Fitting a nanobody to a snail CARD domain

A phenylalanine on one of the target's helices lies at the heart of this binding site, with leucines nearby and glutamates farther along the surface. The target is a CARD domain-containing protein from Caenogastropoda, and the binder is a nanobody. No experiment backs the structures or outcomes here; all are computed.

Target sequence: MAGTGVWIRLLERHRARLTKDPDMNRVVPKLIKRGFFSNVEERQLASVPDASERTDLVLDKLSRDPDAFRGFCMTLEECAPHLLTELLFDRGGKNSFTF

Starting nanobody: EVQLVESGGGLVQAGGFLRLSCELRGSIGSIAVMAWFRQAPGKEREFVAGMDWRTGKTEFVKGRFTISRDNAKSTVYLQMSSLKPEDTAIYFCARVDLNLGSDSISILEYWGRGTQVTVSS

Predicted complex (target, then binder):
Amino acid sequence: MAGTGVWIRLLERHRARLTKDPDMNRVVPKLIKRGFFSNVEERQLASVPDASERTDLVLDKLSRDPDAFRGFCMTLEECAPHLLTELLFDRGGKNSFTF
Amino acid sequence: EVQLVESGGGLVQAGGFLRLSCELRGSIGSIAVMAWFRQAPGKEREFVAGMDWRTGKTEFVKGRFTISRDNAKSTVYLQMSSLKPEDTAIYFCARVDLNLGSDSISILEYWGRGTQVTVSS
Repeated sequence: MAGTGVWIRLLERHRARLTKDPDMNRVVPKLIKRGFFSNVEERQLASVPDASERTDLVLDKLSRDPDAFRGFCMTLEECAPHLLTELLFDRGGKNSFTF
Repeated sequence: EVQLVESGGGLVQAGGFLRLSCELRGSIGSIAVMAWFRQAPGKEREFVAGMDWRTGKTEFVKGRFTISRDNAKSTVYLQMSSLKPEDTAIYFCARVDLNLGSDSISILEYWGRGTQVTVSS
């Protein structure tokens, strides 16, 4: 199913999984280096000490910015391809749909 | 148009090996994941192996199975070794593409028809 907002629904379905995944500690800094976050946004993220809360804020940004979401997928290709597979095939959550 | 055509399934004795093939027809986006899934009778479909198209990085659930590709033939393979009766299932080739539009993102999933693998004891 294609259309406006599909990545937002996908991110929401996987939010709990992603915020708790230690691989995101590696993914988030690399994503920020791609330049999708403003200086204000980067300072906001740096002020949050908890990794799960930081990831949660990142997912909010990805929901608002489709270019940032694409960059996230490219970052996953490079450093956490299993997460990309889980996300794009919509697997790994308790309520993920199956075919 | 995108099509995935599997072949190579069949009946094999325990301890044997098979190579499944998945011919990819159509263009591939810049972000795409190829995967093999399987579904045994009465069970949910499960991920077996995956490959990121751009980087070639692979992921396996079973160490006895490997995924590879031949770009010249536009084909993805699943090499299965040391097969056990529990590996009996329909094996599906799958692909998901991420396409970015000006105001939207589409995530397009493509599935083959599946190929039966039966491992006798």

Numbering runs sequentially along each chain, not by an antibody scheme. Each step makes its changes to the nanobody and is compared with the best design so far.

1. Problem: What would you expect from changing serine 30 to tyrosine and aspartate 52 to threonine? Solution: Expect stronger binding, probably. Position 30, in CDR1, has no steady contact either way. In CDR2, Asp52 sits near the target's Glu77, whereas neutral Thr52 packs against both Glu77 and Pro81. Relief of charge repulsion is a plausible reason, though the changes come together. Both carry forward.

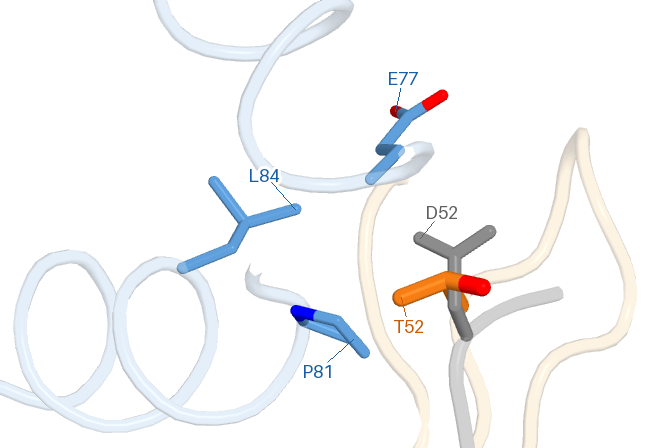
Aspartate 52 to threonine near target Glu77, Pro81 and Leu84, with the old side chain gray, the new one orange and target residues blue. The close-ups each come from a single predicted structure, whose polar contacts are dashed; the text goes by what most predictions agree on, which may be fewer bonds.

2. Problem: Do arginine 95 to tyrosine and leucine 100 to isoleucine leave binding unchanged? Solution: Yes, roughly, in the prediction. Both lie in CDR3. Either residue at 95 only grazes the target's Phe89, while Ile100 keeps Arg70 but loses Pro66. The pose shifts without benefit, and neither change stays.

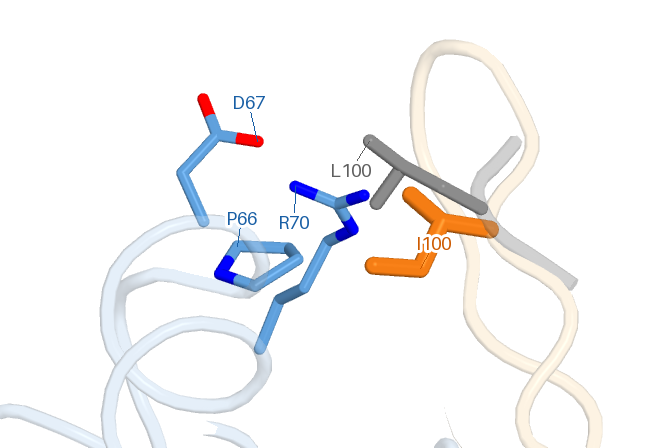
Leucine 100 to isoleucine near target Pro66, Asp67 and Arg70.

3. Problem: Can I order glutamate 59 to arginine with glutamate 109 to proline without losing binding? Solution: No, predicted binding drops. Arg59, in CDR2, gains a salt bridge to the target's Glu86, but the binder's Arg54 loses its own to Glu78. Pro109, in CDR3, gives up a light touch on Leu88 and Phe89. A new charge pair does not guarantee a net gain.

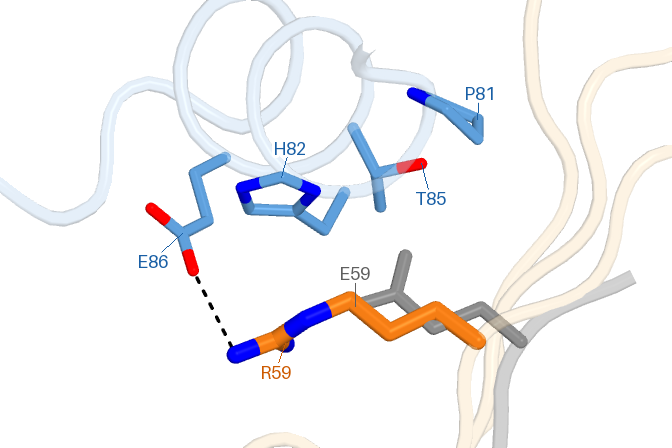
Glutamate 59 to arginine near target His82 and Glu86.

4. Problem: Are arginine 54 to lysine and leucine 100 to tyrosine bad news for binding? Solution: No, the predicted news is neutral. Arg54, in CDR2, forms salt bridges with the target's Glu77 and Glu78; Lys54 has only a backbone hydrogen bond to Glu77. Tyr100 keeps Arg70 and loses Pro66. The contacts don't explain why these losses cost so little, and neither change is kept.

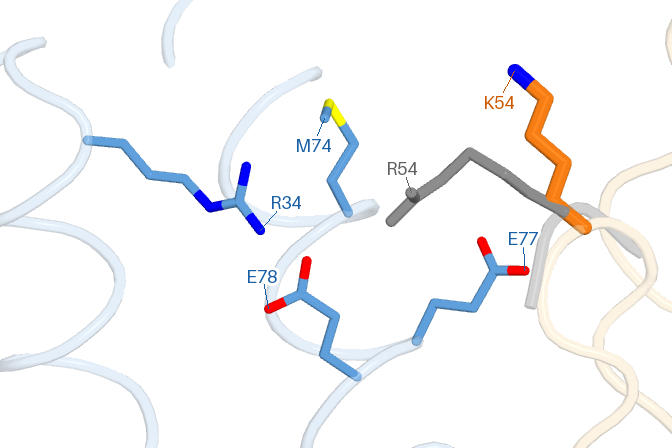
Arginine 54 to lysine near target Met74, Glu77 and Glu78.

5. Problem: Would ordering glutamate 59 to proline with leucine 98 to phenylalanine give me a better binder? Solution: No, a far worse one is predicted. Pro59 adds the target's Pro81 to its His82 contact, while Phe98, in CDR3, trades Leu88 for Phe69. Proline may strain the backbone, or the ring may crowd its neighbors.

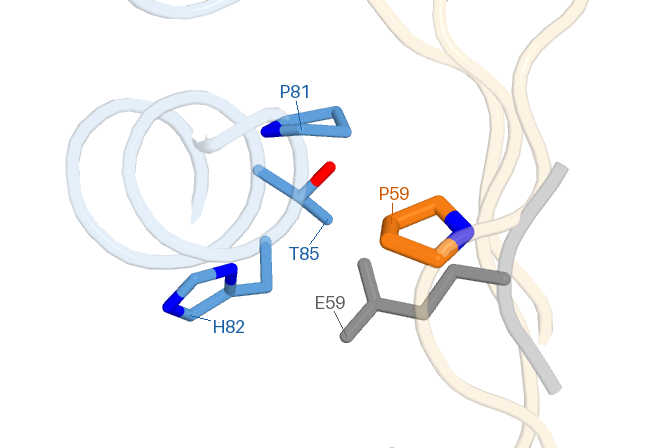
Glutamate 59 to proline near target Pro81, His82 and Thr85.

6. Problem: Is binding diminished by alanine 35 to serine and valine 96 to alanine? Solution: Yes, predicted binding is diminished. Both positions still touch the target's Phe89, and 96, in CDR3, keeps Leu88. A polar hydroxyl and a smaller side chain probably cover this greasy patch less well.

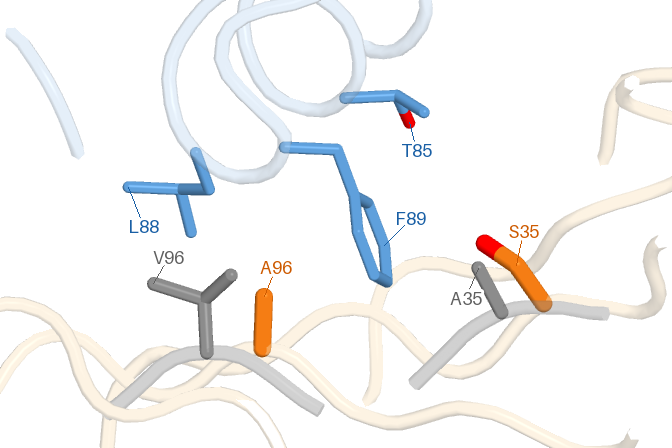
Valine 96 to alanine and alanine 35 to serine near target Leu88 and Phe89.

7. Problem: What would you expect from leucine 100 to valine with serine 104 to glycine? Solution: Expect stronger binding, probably. Val100 keeps the target's Arg70 but loses Pro66, and Gly104 only brushes Trp7, where serine packs. These thinner contacts don't explain the gain, though glycine may let CDR3 settle more comfortably. Both changes carry forward.

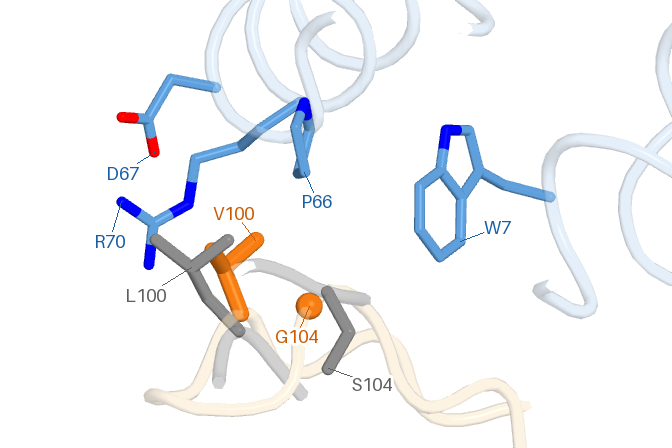
Leucine 100 to valine and serine 104 to glycine near target Trp7, Pro66 and Arg70.

8. Problem: Do glutamate 59 to aspartate and alanine 94 to proline leave binding unchanged? Solution: Yes, predicted binding is about the same. The shorter acid still rests on the target's His82, and Pro94, at the base of CDR3, still meets Phe89. Neither change stays.

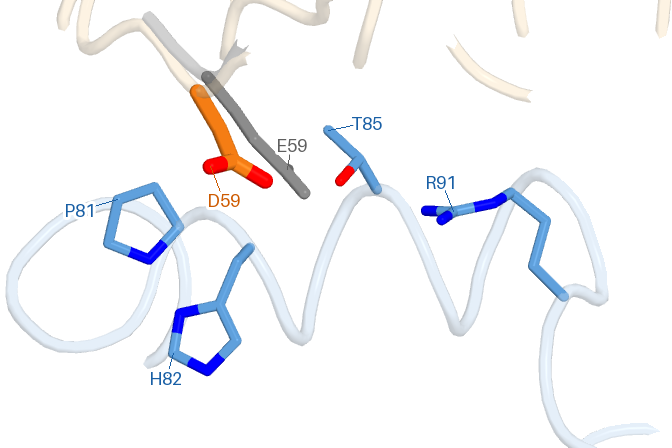
Glutamate 59 to aspartate near target Pro81, His82 and Thr85.

9. Problem: Can I order threonine 55 to alanine with isoleucine 105 to valine without losing binding? Solution: Yes, predicted binding holds steady. In CDR2, Ala55 lacks threonine's hydroxyl but hydrogen-bonds to the target's Glu77 through its backbone. In CDR3, Val105 preserves the packing on Trp7, Pro66 and Phe69. The best design so far stands.

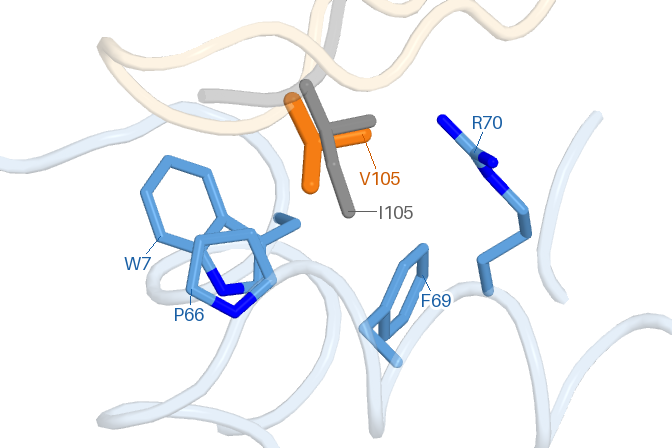
Isoleucine 105 to valine near target Trp7, Pro66 and Phe69.

10. Problem: Are arginine 54 to histidine and isoleucine 105 to tyrosine bad news for binding? Solution: Yes, predicted binding suffers. His54 lacks arginine's salt bridges, and Tyr105 leaves the target's Trp7 and Phe69 for Arg70. Since losing those bridges is tolerated in step 4, the bulky tyrosine is the likelier culprit.

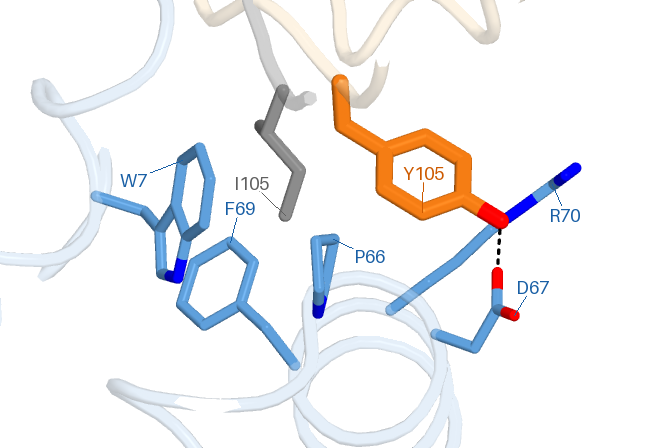
Isoleucine 105 to tyrosine near target Trp7, Pro66, Phe69 and Arg70.

11. Problem: Would ordering threonine 52 to valine with valine 96 to isoleucine give me a better binder? Solution: No, an equivalent one is predicted. Val52, shaped like threonine, keeps the target's Glu77 and Pro81 and adds Leu84. Ile96 still covers Leu88 and Phe89. Similar shapes seem acceptable, but neither change is kept.

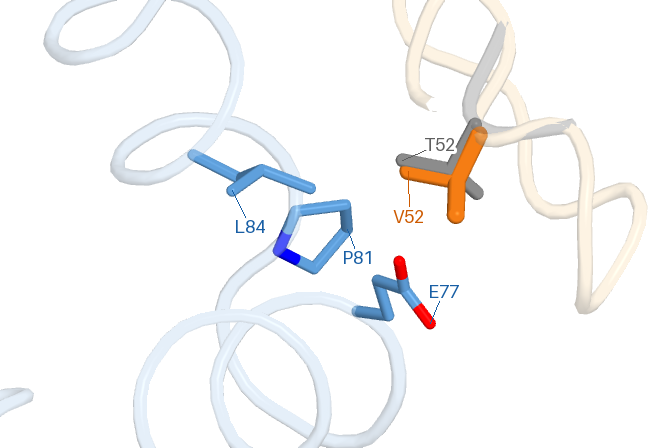
Threonine 52 to valine near target Glu77, Pro81 and Leu84.

12. Problem: Is binding diminished by threonine 52 to glutamate and isoleucine 105 to phenylalanine? Solution: Yes, predicted binding falls sharply. No reliable pose emerges, so the new contacts are unknown. An acid returning beside the target's Glu77 could be repelled, and the ring may fit poorly by Trp7.

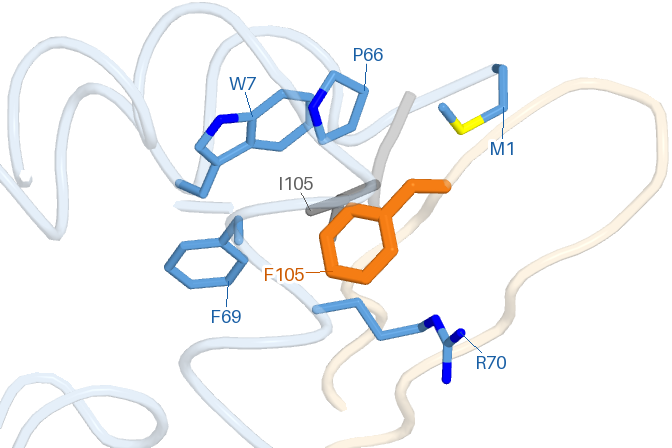
Isoleucine 105 to phenylalanine with target Trp7, Pro66 and Phe69.

13. Problem: What would you expect from isoleucine 105 to phenylalanine with isoleucine 107 to phenylalanine? Solution: Expect weaker binding, likely. Phe105 keeps isoleucine's partners, while Phe107, also in CDR3, adds the target's Leu10 and a backbone hydrogen bond to Gly3. Elsewhere, the binder's Trp111 loses Phe89, so the rings may disturb the wider fit. The milder drop hints that Glu52 contributes to the fall in step 12.

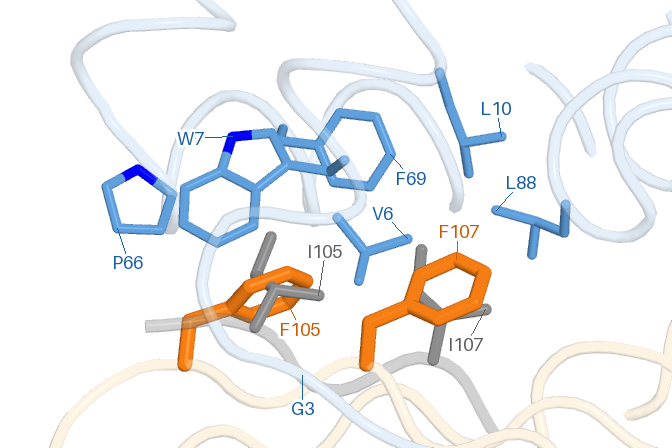
Isoleucines 105 and 107 to phenylalanine near target Val6, Trp7, Leu10 and Phe69.

14. Problem: Do threonine 55 to aspartate and isoleucine 105 to valine leave binding unchanged? Solution: No, predicted binding goes up. Val105 keeps the same partners. Asp55 brings a like charge near the target's Glu77, yet bonds to it through the backbone, and the binder's Thr52 and Arg54 gain hydrogen bonds to Glu77 too. Step 9 differs only in having alanine at 55, which points to aspartate, perhaps as a loop organizer. Both changes carry forward.

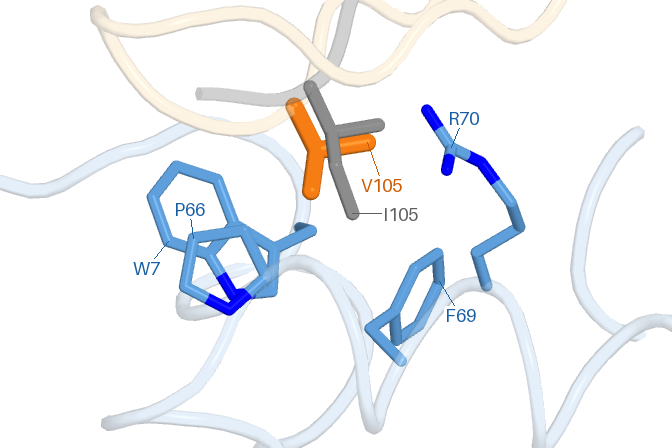
Isoleucine 105 to valine near target Trp7, Pro66, Phe69 and Arg70.

15. Problem: Can I order threonine 52 to lysine with glutamate 109 to leucine without losing binding? Solution: No, predicted binding drops steeply. Lys52 reaches the backbone of the target's Glu78 but loses threonine's hydrogen bond to Glu77 and its packing on Leu84. Leu109 gains packing on Leu88, Phe89 and Asn95, but the nanobody now sits differently. Lysine may be too long for this spot.

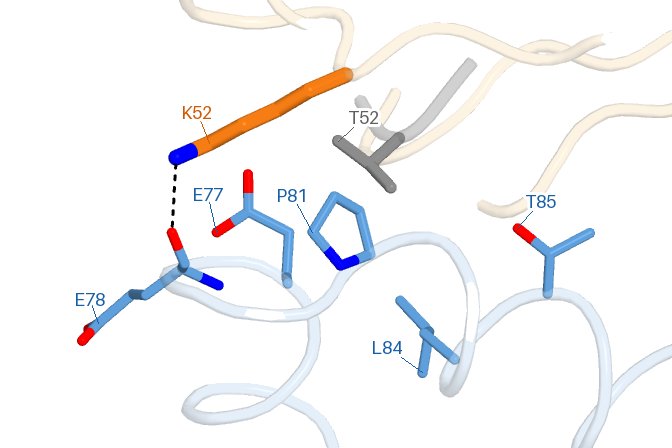
Threonine 52 to lysine near target Glu77, Glu78 and Leu84.

16. Problem: Are leucine 98 to phenylalanine and valine 105 to leucine bad news for binding? Solution: Yes, predicted binding suffers. Phe98 adds the target's Leu88, and Leu105 trades Pro66 for Arg70. The binder's Val100 loses Pro66 and its backbone hydrogen bond to Arg70, suggesting that extra bulk displaces the loop.

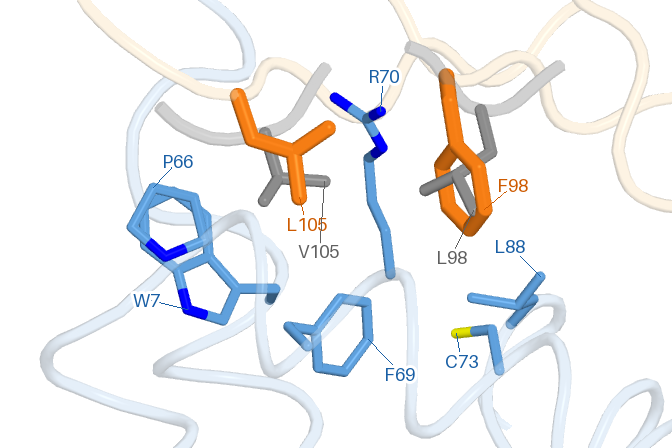
Valine 105 to leucine and leucine 98 to phenylalanine near target Pro66, Phe69 and Arg70.

17. Problem: Would ordering valine 100 to leucine with glycine 104 to serine give me a better binder? Solution: No, a far worse one is predicted. This reverses step 7. Ser104 packs on the target's Trp7 again, but position 100 loses its backbone bond to Arg70, and the binder's Leu98 loses Phe69. The smaller pair appears to seat the loop better.

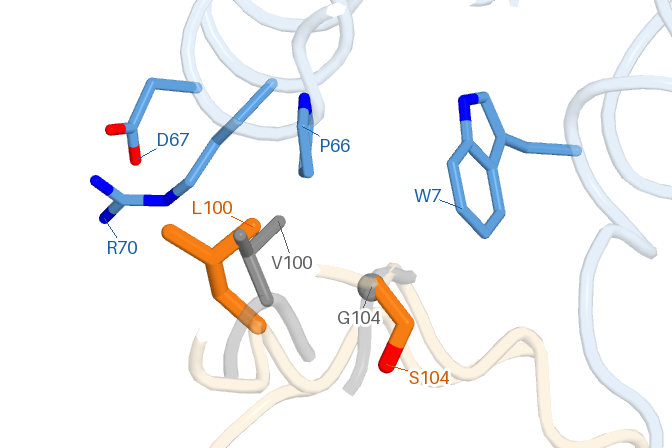
Valine 100 to leucine and glycine 104 to serine near target Trp7, Pro66 and Arg70.

18. Problem: Is binding diminished by alanine 32 to proline and isoleucine 107 to leucine? Solution: Yes, greatly, in the prediction. Pro32, in CDR1, packs on the target's Leu88, which alanine only grazes. Leu107 trades Trp7 and Phe69 for Leu88, and the binder's Thr52 and Asp55 lose hydrogen bonds to Glu77. Either change could be unsettling the fit.

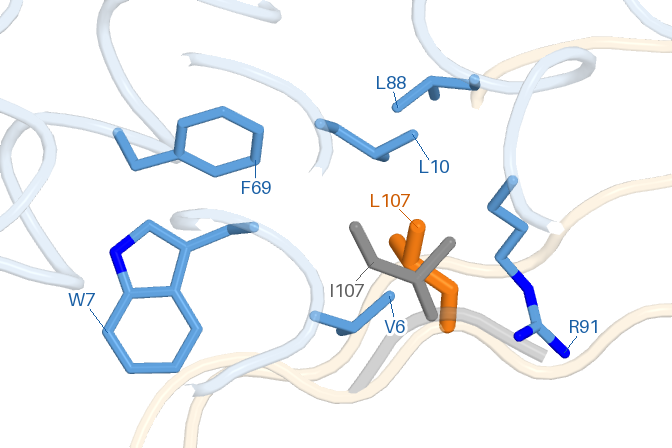
Isoleucine 107 to leucine near target Val6, Trp7, Phe69 and Leu88.

The best design overall comes from step 14 and carries Tyr30, Thr52, Asp55, Val100, Gly104 and Val105. It is predicted to bind far better than the start, with a confidently modelled interface.

Final nanobody: EVQLVESGGGLVQAGGFLRLSCELRGSIGYIAVMAWFRQAPGKEREFVAGMTWRDGKTEFVKGRFTISRDNAKSTVYLQMSSLKPEDTAIYFCARVDLNVGSDGVSILEYWGRGTQVTVSS

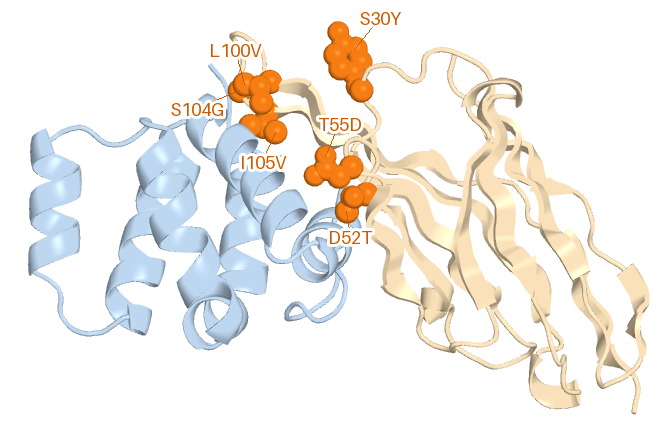
The final complex, with the target pale blue, the binder pale orange and side chains that differ from the start as orange spheres.

So what does this target want? Around its Leu88 and Phe89, the predictions favor nonpolar cover from the binder's Val33, Ala35, Phe37, Ala94 and Val96. Near the target's Glu77, they favor a compact, neutral residue at binder position 52, supported by Arg54, Asp55 and Lys57. Against the target's Trp7, Pro66, Phe69 and Arg70, they favor modest aliphatic side chains: Leu98, Val100, Val105 and Ile107, with glycine at 104.

The predictions disfavor charge at binder position 52, aromatic rings at 98 or 105, proline or arginine at 59, and serine at 35 combined with alanine at 96. Because the changes come in pairs, these warnings about single positions remain inferences.